Researcher: The binder covers a patch of helix and loop on uracil-DNA glycosylase from Alteromonadaceae, formed by a stretch near the enzyme's N-terminus and another from the middle of its chain.

The target is: MKGHDELAAEARNCALCAPYLPHTPNPIFSTAKFAKVLIIGQAPGLKAHESGIAFNDASGDRLRSWLSVSKPTFYNPKLISILPMGFCFPGYKNGADAPPRKECAPTWHQAFLSQIRPELTVYIGRYAQQYYLPEYKNLTDAVYTTFAANAGHVALPHPSGRNNRWLAKNKWFEEESLPMLQHYVSNALQN

The starting 64-residue minibinder is: MSEFERSLAYNIRLLYRLARFRGEDFGELARRHYPYFFRFIRRRYGDIDEEEYSRLFRRFVREQ

In silico complex, binder last:
């Protein structure tokens, strides 16, 4: 059986998408065996690609606020692991980040998930939701229903400022879902 | 095997597995990836003779 360090080293050496990326592949994820919380995000942005650090931008600041966690906690992979749908910055399309490479999650996710047994999984954005929660017709339904179900996972809208219109339309998320999220995260981190 | 040879062999194996999973032509994918794997390897492991790279690339493709 392959150890976690060996699996992670192989994934960081992945060049599978090189012809389709705007930059030399730089896989960005933060994982540890038996992490308490697992975040399955979309793909790193340009800032993350350049720094090698996931969520080192305004979206990351908002996400940490939603989770009510400090940077030291957020970046400790034994507490919170980050396993994106695409490990590499995919470039831009129509003025926004391009979708995650479709090759990435099928190549890597099952191997990592066989080792990471979180108390709570957090799916962020439509690409993670469509891949892992296809039973929901859209992200909004997945967010609402997964919080109500409290079944060890939740869906979130992406914390980008591009989703401010969604947040304004769905005030129940900030008023009701975020306090629940903070409770779920706190409970998961203590187990 | 050197670290760059191991990296190249590993990525060619990943590419082969992807080609089979998707039903794509491995030869075509390998040819497409050739210059990109070369640049990736050079960035990580430094100067590598392209003739040596090409020989290893073709060998690892044949071995799949």
């Amino acid at each position: 059986m392959k150890g976690h360090d060996e699996l992670a080293a192989e994934a960081r050496n992945c060049a599978l998408c090189a012809p389709y990326l705007p930059h030399t592949p730089n896989p960005i994820f933060s994982t540890a065996k038996f992490a308490k919380v697992l975040i399955i995000g979309q793909a790193p942005g340009l800032k993350a690609h350049e720094s090698g650090i996931a969520f080192n931008d305004a979206s990351g600041d908002r996400l940490r606020s939603w989770l009510s966690v400090s940077k030291p906690t957020f970046y400790n992979p034994k507490l919170i692991s980050i396993l994106p749908m695409g490990f590499c910055f995919p470039g831009y399309k129509n003025g926004a980040d391009a979708p995650p490479r479709k090759e990435c999650a099928p190549t890597w996710h099952q191997a990592f998930l066989s080792q990471i047994r979180p108390e709570l999984t957090v799916y962020i954005g439509r690409y993670a939701q469509q891949y892992y929660l296809p039973e929901y017709k859209n992200l909004t339904d997945a967010v609402y229903t997964t919080f109500a179900a409290n079944a060890g996972h939740v869906a979130l809208p992406h914390p980008s400022g591009r989703n401010n219109r969604w947040l304004a339309k769905n005030k129940w998320f900030e008023e009701e879902s975020l306090p629940m999220l903070q409770h779920y995260v706190s409970n998961a981190l203590q187990n | 095997m050197s670290e760059f040879e191991r990296s190249l062999a590993y990525n060619i194996r990943l590419l082969y597995r992807l080609a089979r999973f998707r039903g794509e032509d491995f030869g075509e994918l390998a040819r497409r990836h050739y210059p990109y794997f070369f640049r990736f390897i050079r960035r990580r492991y430094g100067d590598i003779d392209e003739e040596e790279y090409s020989r290893l690339f073709r060998r690892f493709v044949r071995e799949q």

How should I read the outcomes?

Modeller: All structures and changes in binding here are computed, and none is measured. Each round is compared with the parent, the best design so far.

Researcher: What does L15E do, in the binder's first helix?

Modeller: It is predicted to diminish binding sharply. Leu15 rests against the target's Leu16, whereas the glutamate variant has no reliable pose. A charge probably suits this greasy contact poorly, though the structure is too uncertain to show it.

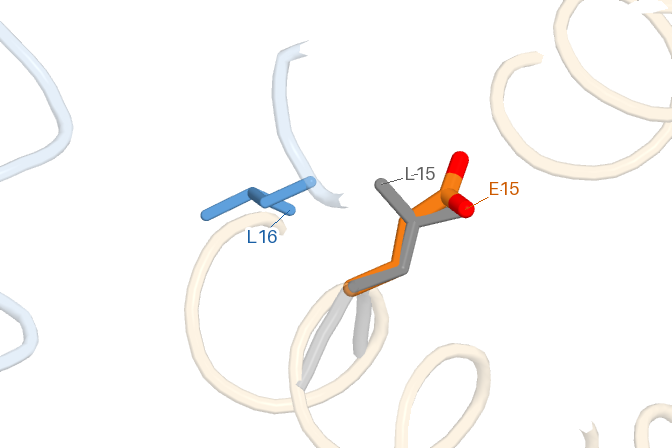
L15E beside target Leu16, with the old side chain gray, the new one orange and target residues blue. In every panel, a dashed line is a polar contact in that particular model; a bond that most other predictions lack is treated as absent in the text.

Researcher: And S7V, earlier in that helix?

Modeller: This edit is expected to enhance affinity, and it joins the parent. Ser7 hydrogen-bonds to the target's Asn13, while valine packs against that residue. Covering it with a nonpolar group seems worth more than an exposed bond that water could also supply.

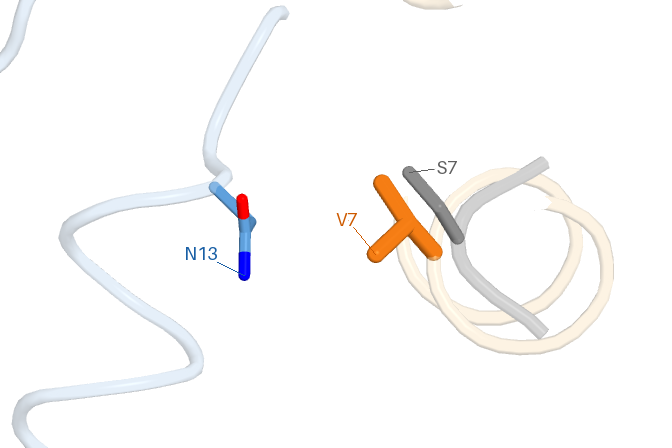
S7V with target Asn13.

Researcher: What about L14F?

Modeller: It is computed to be unfavorable, so Leu14 stays. Leucine touches the target's Trp108, and phenylalanine reaches Leu16 too. Meanwhile, binder Arg13 gains a salt bridge to target Glu10, but binder Tyr10 loses its hydrogen bond to Glu10 and its contact with Trp108. The larger ring may crowd its neighbors.

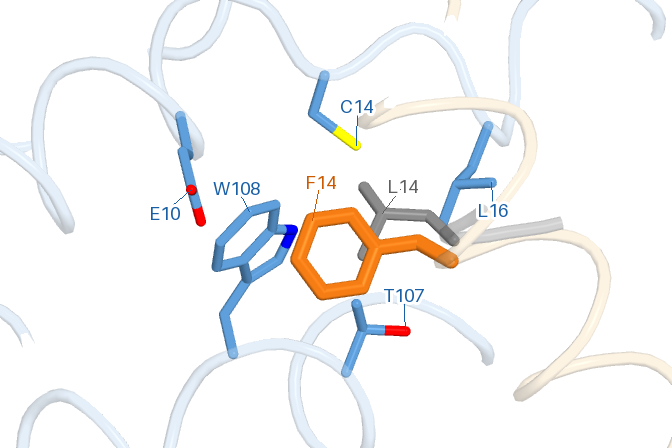
L14F among target Glu10, Cys14, Leu16, Thr107 and Trp108.

Researcher: How does L15D fare?

Modeller: A large drop in affinity is expected. Aspartate only grazes the target's Leu16, and binder Arg32 loses its hold on target Pro19 and Tyr20. Both acids thus suggest that this position needs nonpolar packing, and Leu15 remains.

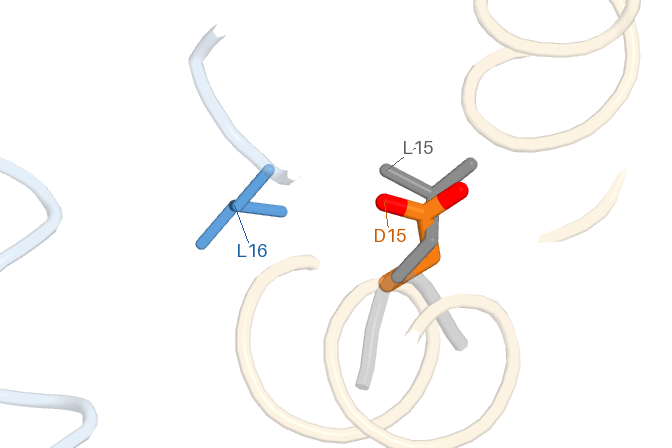
L15D with target Leu16.

Researcher: What happens with R44K, in the second helix?

Modeller: Predicted binding is about the same, and the parent keeps arginine. Arg44 hydrogen-bonds to the target's Arg12 backbone and to Asn13. Lysine retains only the Asn13 bond, so the other appears dispensable.

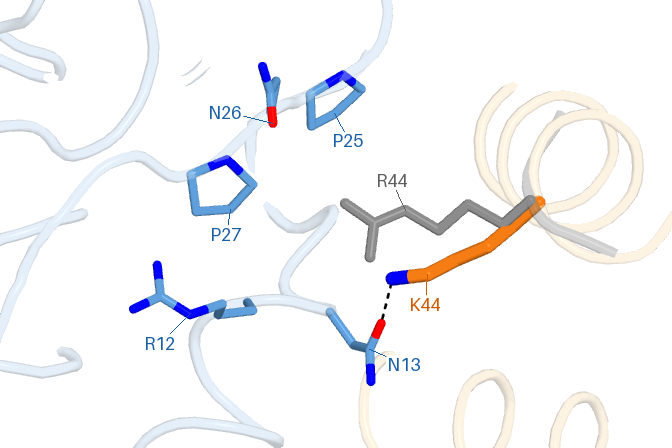
R44K near target Arg12, Asn13, Pro25, Asn26 and Pro27.

Researcher: And Y10L, back in the first helix?

Modeller: It is predicted to boost binding, so the parent now carries S7V+Y10L. Tyrosine hydrogen-bonds to the target's Glu10 and lies against Glu10 and Trp108. Leucine packs against Glu10 and Asn13, while binder Arg32 slips off target Pro19. A compact nonpolar side chain may simply fit better here. Evidently the tyrosine's contacts are not essential, so their loss alone may not explain L14F.

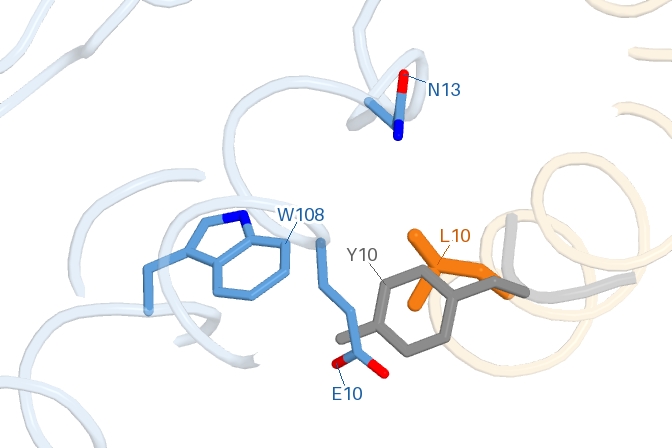
Y10L with target Glu10, Asn13 and Trp108.

Researcher: What comes of A19S?

Modeller: The edit is computed to be neutral and is not kept. Neither alanine nor serine makes a lasting contact with the target from this spot in the first helix.

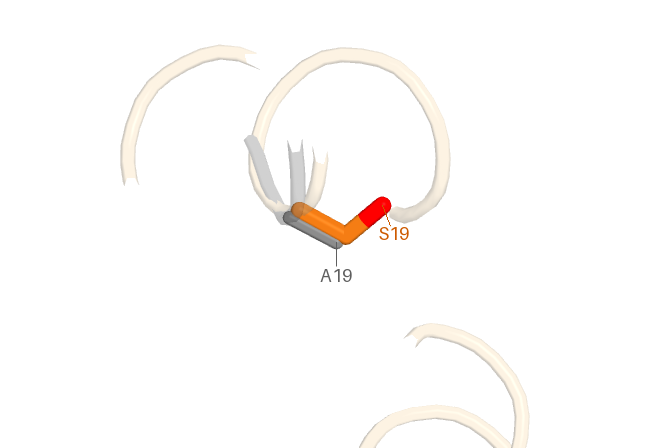
A19S, with no target residue close enough to draw.

Researcher: And R22K, further along?

Modeller: Affinity is expected to hold steady, and Arg22 stays. Arginine both lies against the target's Glu103 and forms a salt bridge with it. Lysine keeps just the bridge, suggesting that either positive side chain serves.

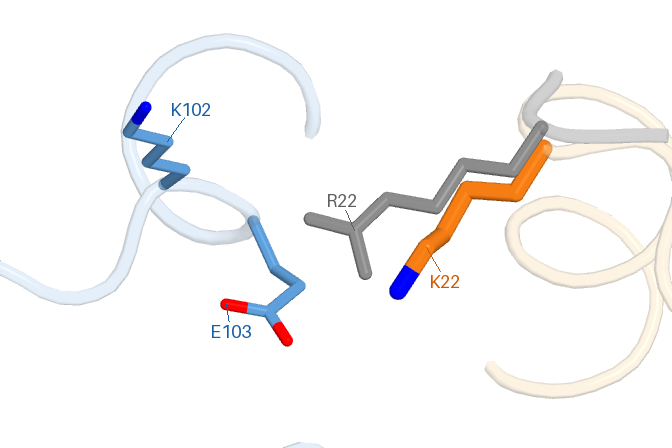
R22K beside target Lys102 and Glu103.

Researcher: What does N11S do?

Modeller: It is computed to be strongly unfavorable and is dropped. Asn11, in the first helix, hydrogen-bonds to the target backbone at Asn13 and Ala15 and nestles against Cys14 and Ala15. Serine hardly reaches Asn13 or Ala15, and is probably too short to replace the amide. Binder Leu10 also loses target Asn13, and binder Arg22 ends up near the like-charged target Arg101.

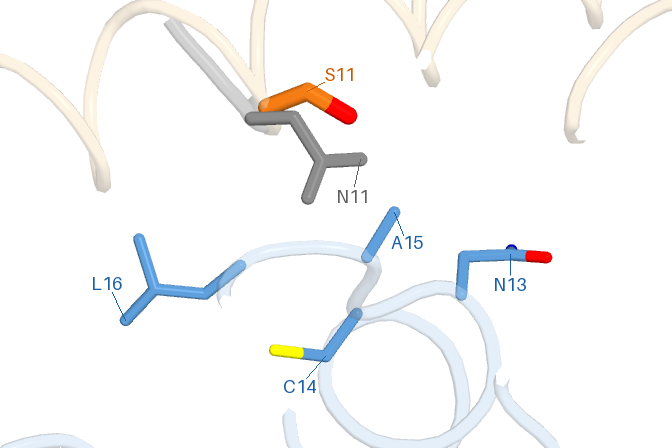
N11S with target Asn13, Cys14, Ala15 and Leu16.

Researcher: How about R43H, in the second helix?

Modeller: No real change in binding is predicted, so the parent stands. Histidine leans on the target's Thr24 as arginine does, and that contact seems not to need a full positive charge.

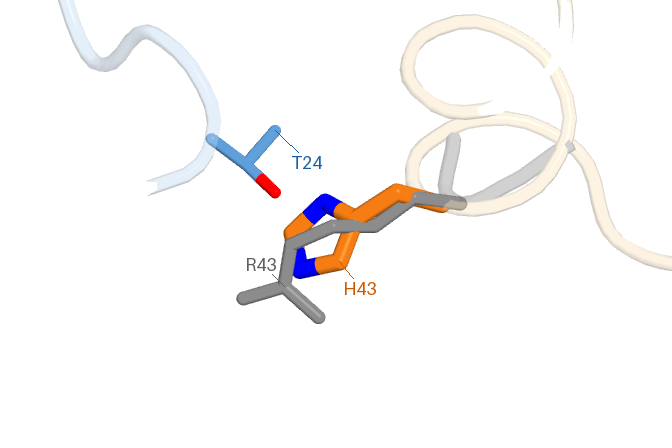
R43H with target Thr24.

Researcher: And R43K?

Modeller: This too is computed to be neutral, leaving Arg43 in place. Lysine also touches the target's Thr24. With three side chains performing alike, the position looks tolerant.

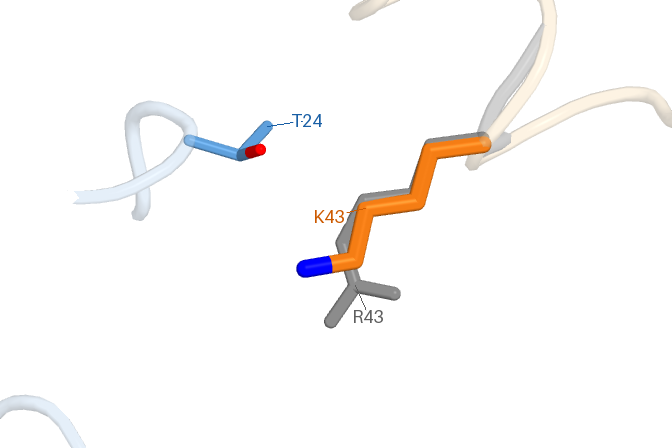
R43K with target Thr24.

Researcher: What about R32V, earlier in that helix?

Modeller: Expected affinity is essentially unchanged, and the edit is not adopted. Arginine's hydrogen bond to the target's Tyr20 gives way to valine packing against Pro19, and binder Leu10 loses contact with target Asn13. These changes may cancel, or each may matter little.

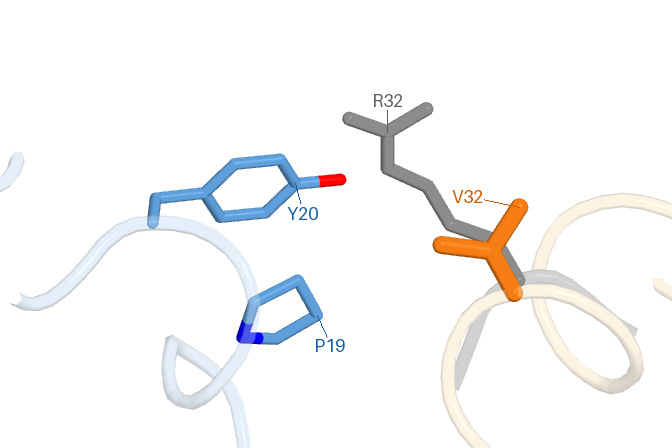
R32V beside target Pro19 and Tyr20.

Researcher: And next door, H33F?

Modeller: It is predicted to leave binding much as it is, so His33 remains. Histidine hydrogen-bonds to the target's Leu16 backbone and touches Pro19. Phenylalanine cannot make that bond but packs against both residues, and binder Leu14 now touches Leu16 too. The added nonpolar contact may offset the lost bond.

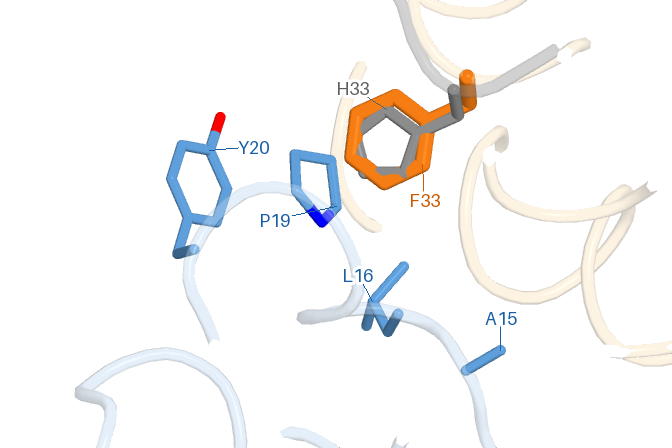
H33F among target Ala15, Leu16, Pro19 and Tyr20.

Researcher: What happens with N11W?

Modeller: It is expected to reduce affinity greatly, and Asn11 stays. The binder adopts a different pose, in which tryptophan hydrogen-bonds to the target's Ala148 backbone, and the bonds to Asn13 and Ala15 are gone. The ring is probably too bulky for the original site. Together with serine, this points to a need for asparagine's particular size and bonding geometry.

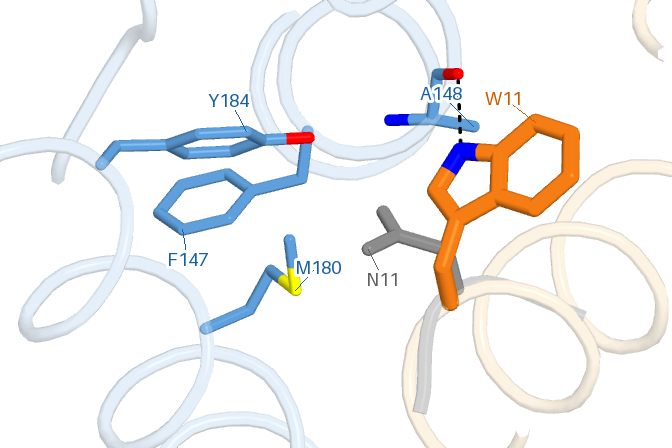
N11W, with the old binder laid onto the new pose, near target Phe147, Ala148, Met180 and Tyr184.

Researcher: And L10V?

Modeller: Computed binding barely moves, and the parent keeps leucine. Valine still packs against the target's Glu10 but no longer against Asn13. That contact is therefore unlikely to explain leucine's advantage over tyrosine, whereas being smaller and aliphatic fits both replacements.

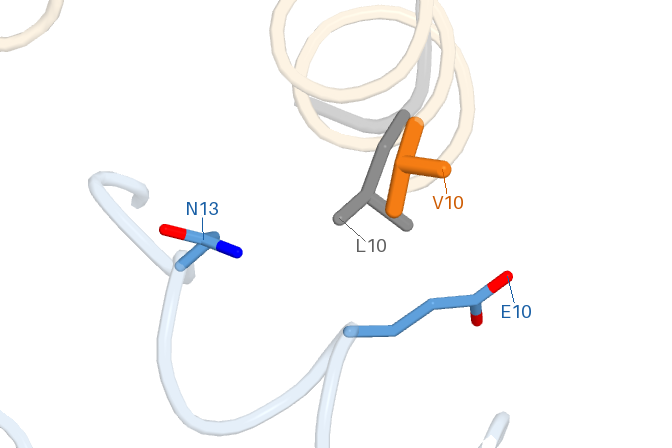
L10V with target Glu10 and Asn13.

Researcher: Which design comes out best overall?

Modeller: S7V+Y10L, which is predicted to boost binding greatly over the start and has a confidently modelled interface.

Its sequence is: MSEFERVLALNIRLLYRLARFRGEDFGELARRHYPYFFRFIRRRYGDIDEEEYSRLFRRFVREQ

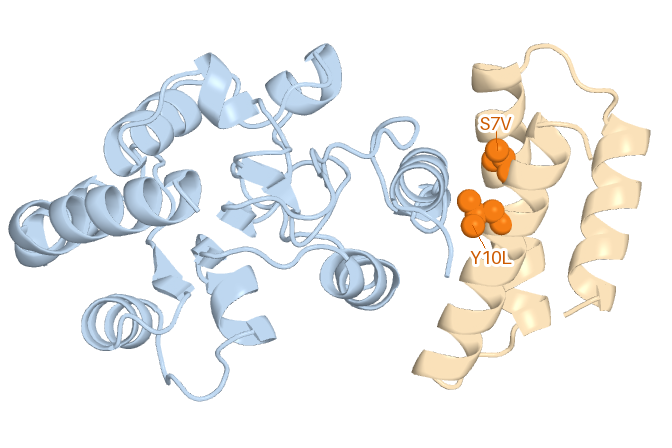
The final complex, with the target pale blue, the binder pale orange and the side chains changed by S7V+Y10L as orange spheres.

Researcher: So what does this target want from a binder?

Modeller: The predictions favor a close fit to the target's stretch from Asn13 to Leu16. On the binder, that means asparagine at 11 to bond with the backbone, and leucine at 15 against Leu16. They also favor modest aliphatic side chains nearby: valine at 7, leucine or valine at 10, and leucine at 14 against target Trp108.

Binder Leu18, Tyr36, Phe37 and Phe40 add further packing, though no round tests them. Other binder positions look more forgiving: arginine or lysine at 22, facing target Glu103, either ring tried at 33, and the substitutions tried at 19, 32, 43 and 44. The predictions argue against acids at 15, a much shorter or bulkier residue at 11, and the aromatic rings tried at 10 and 14.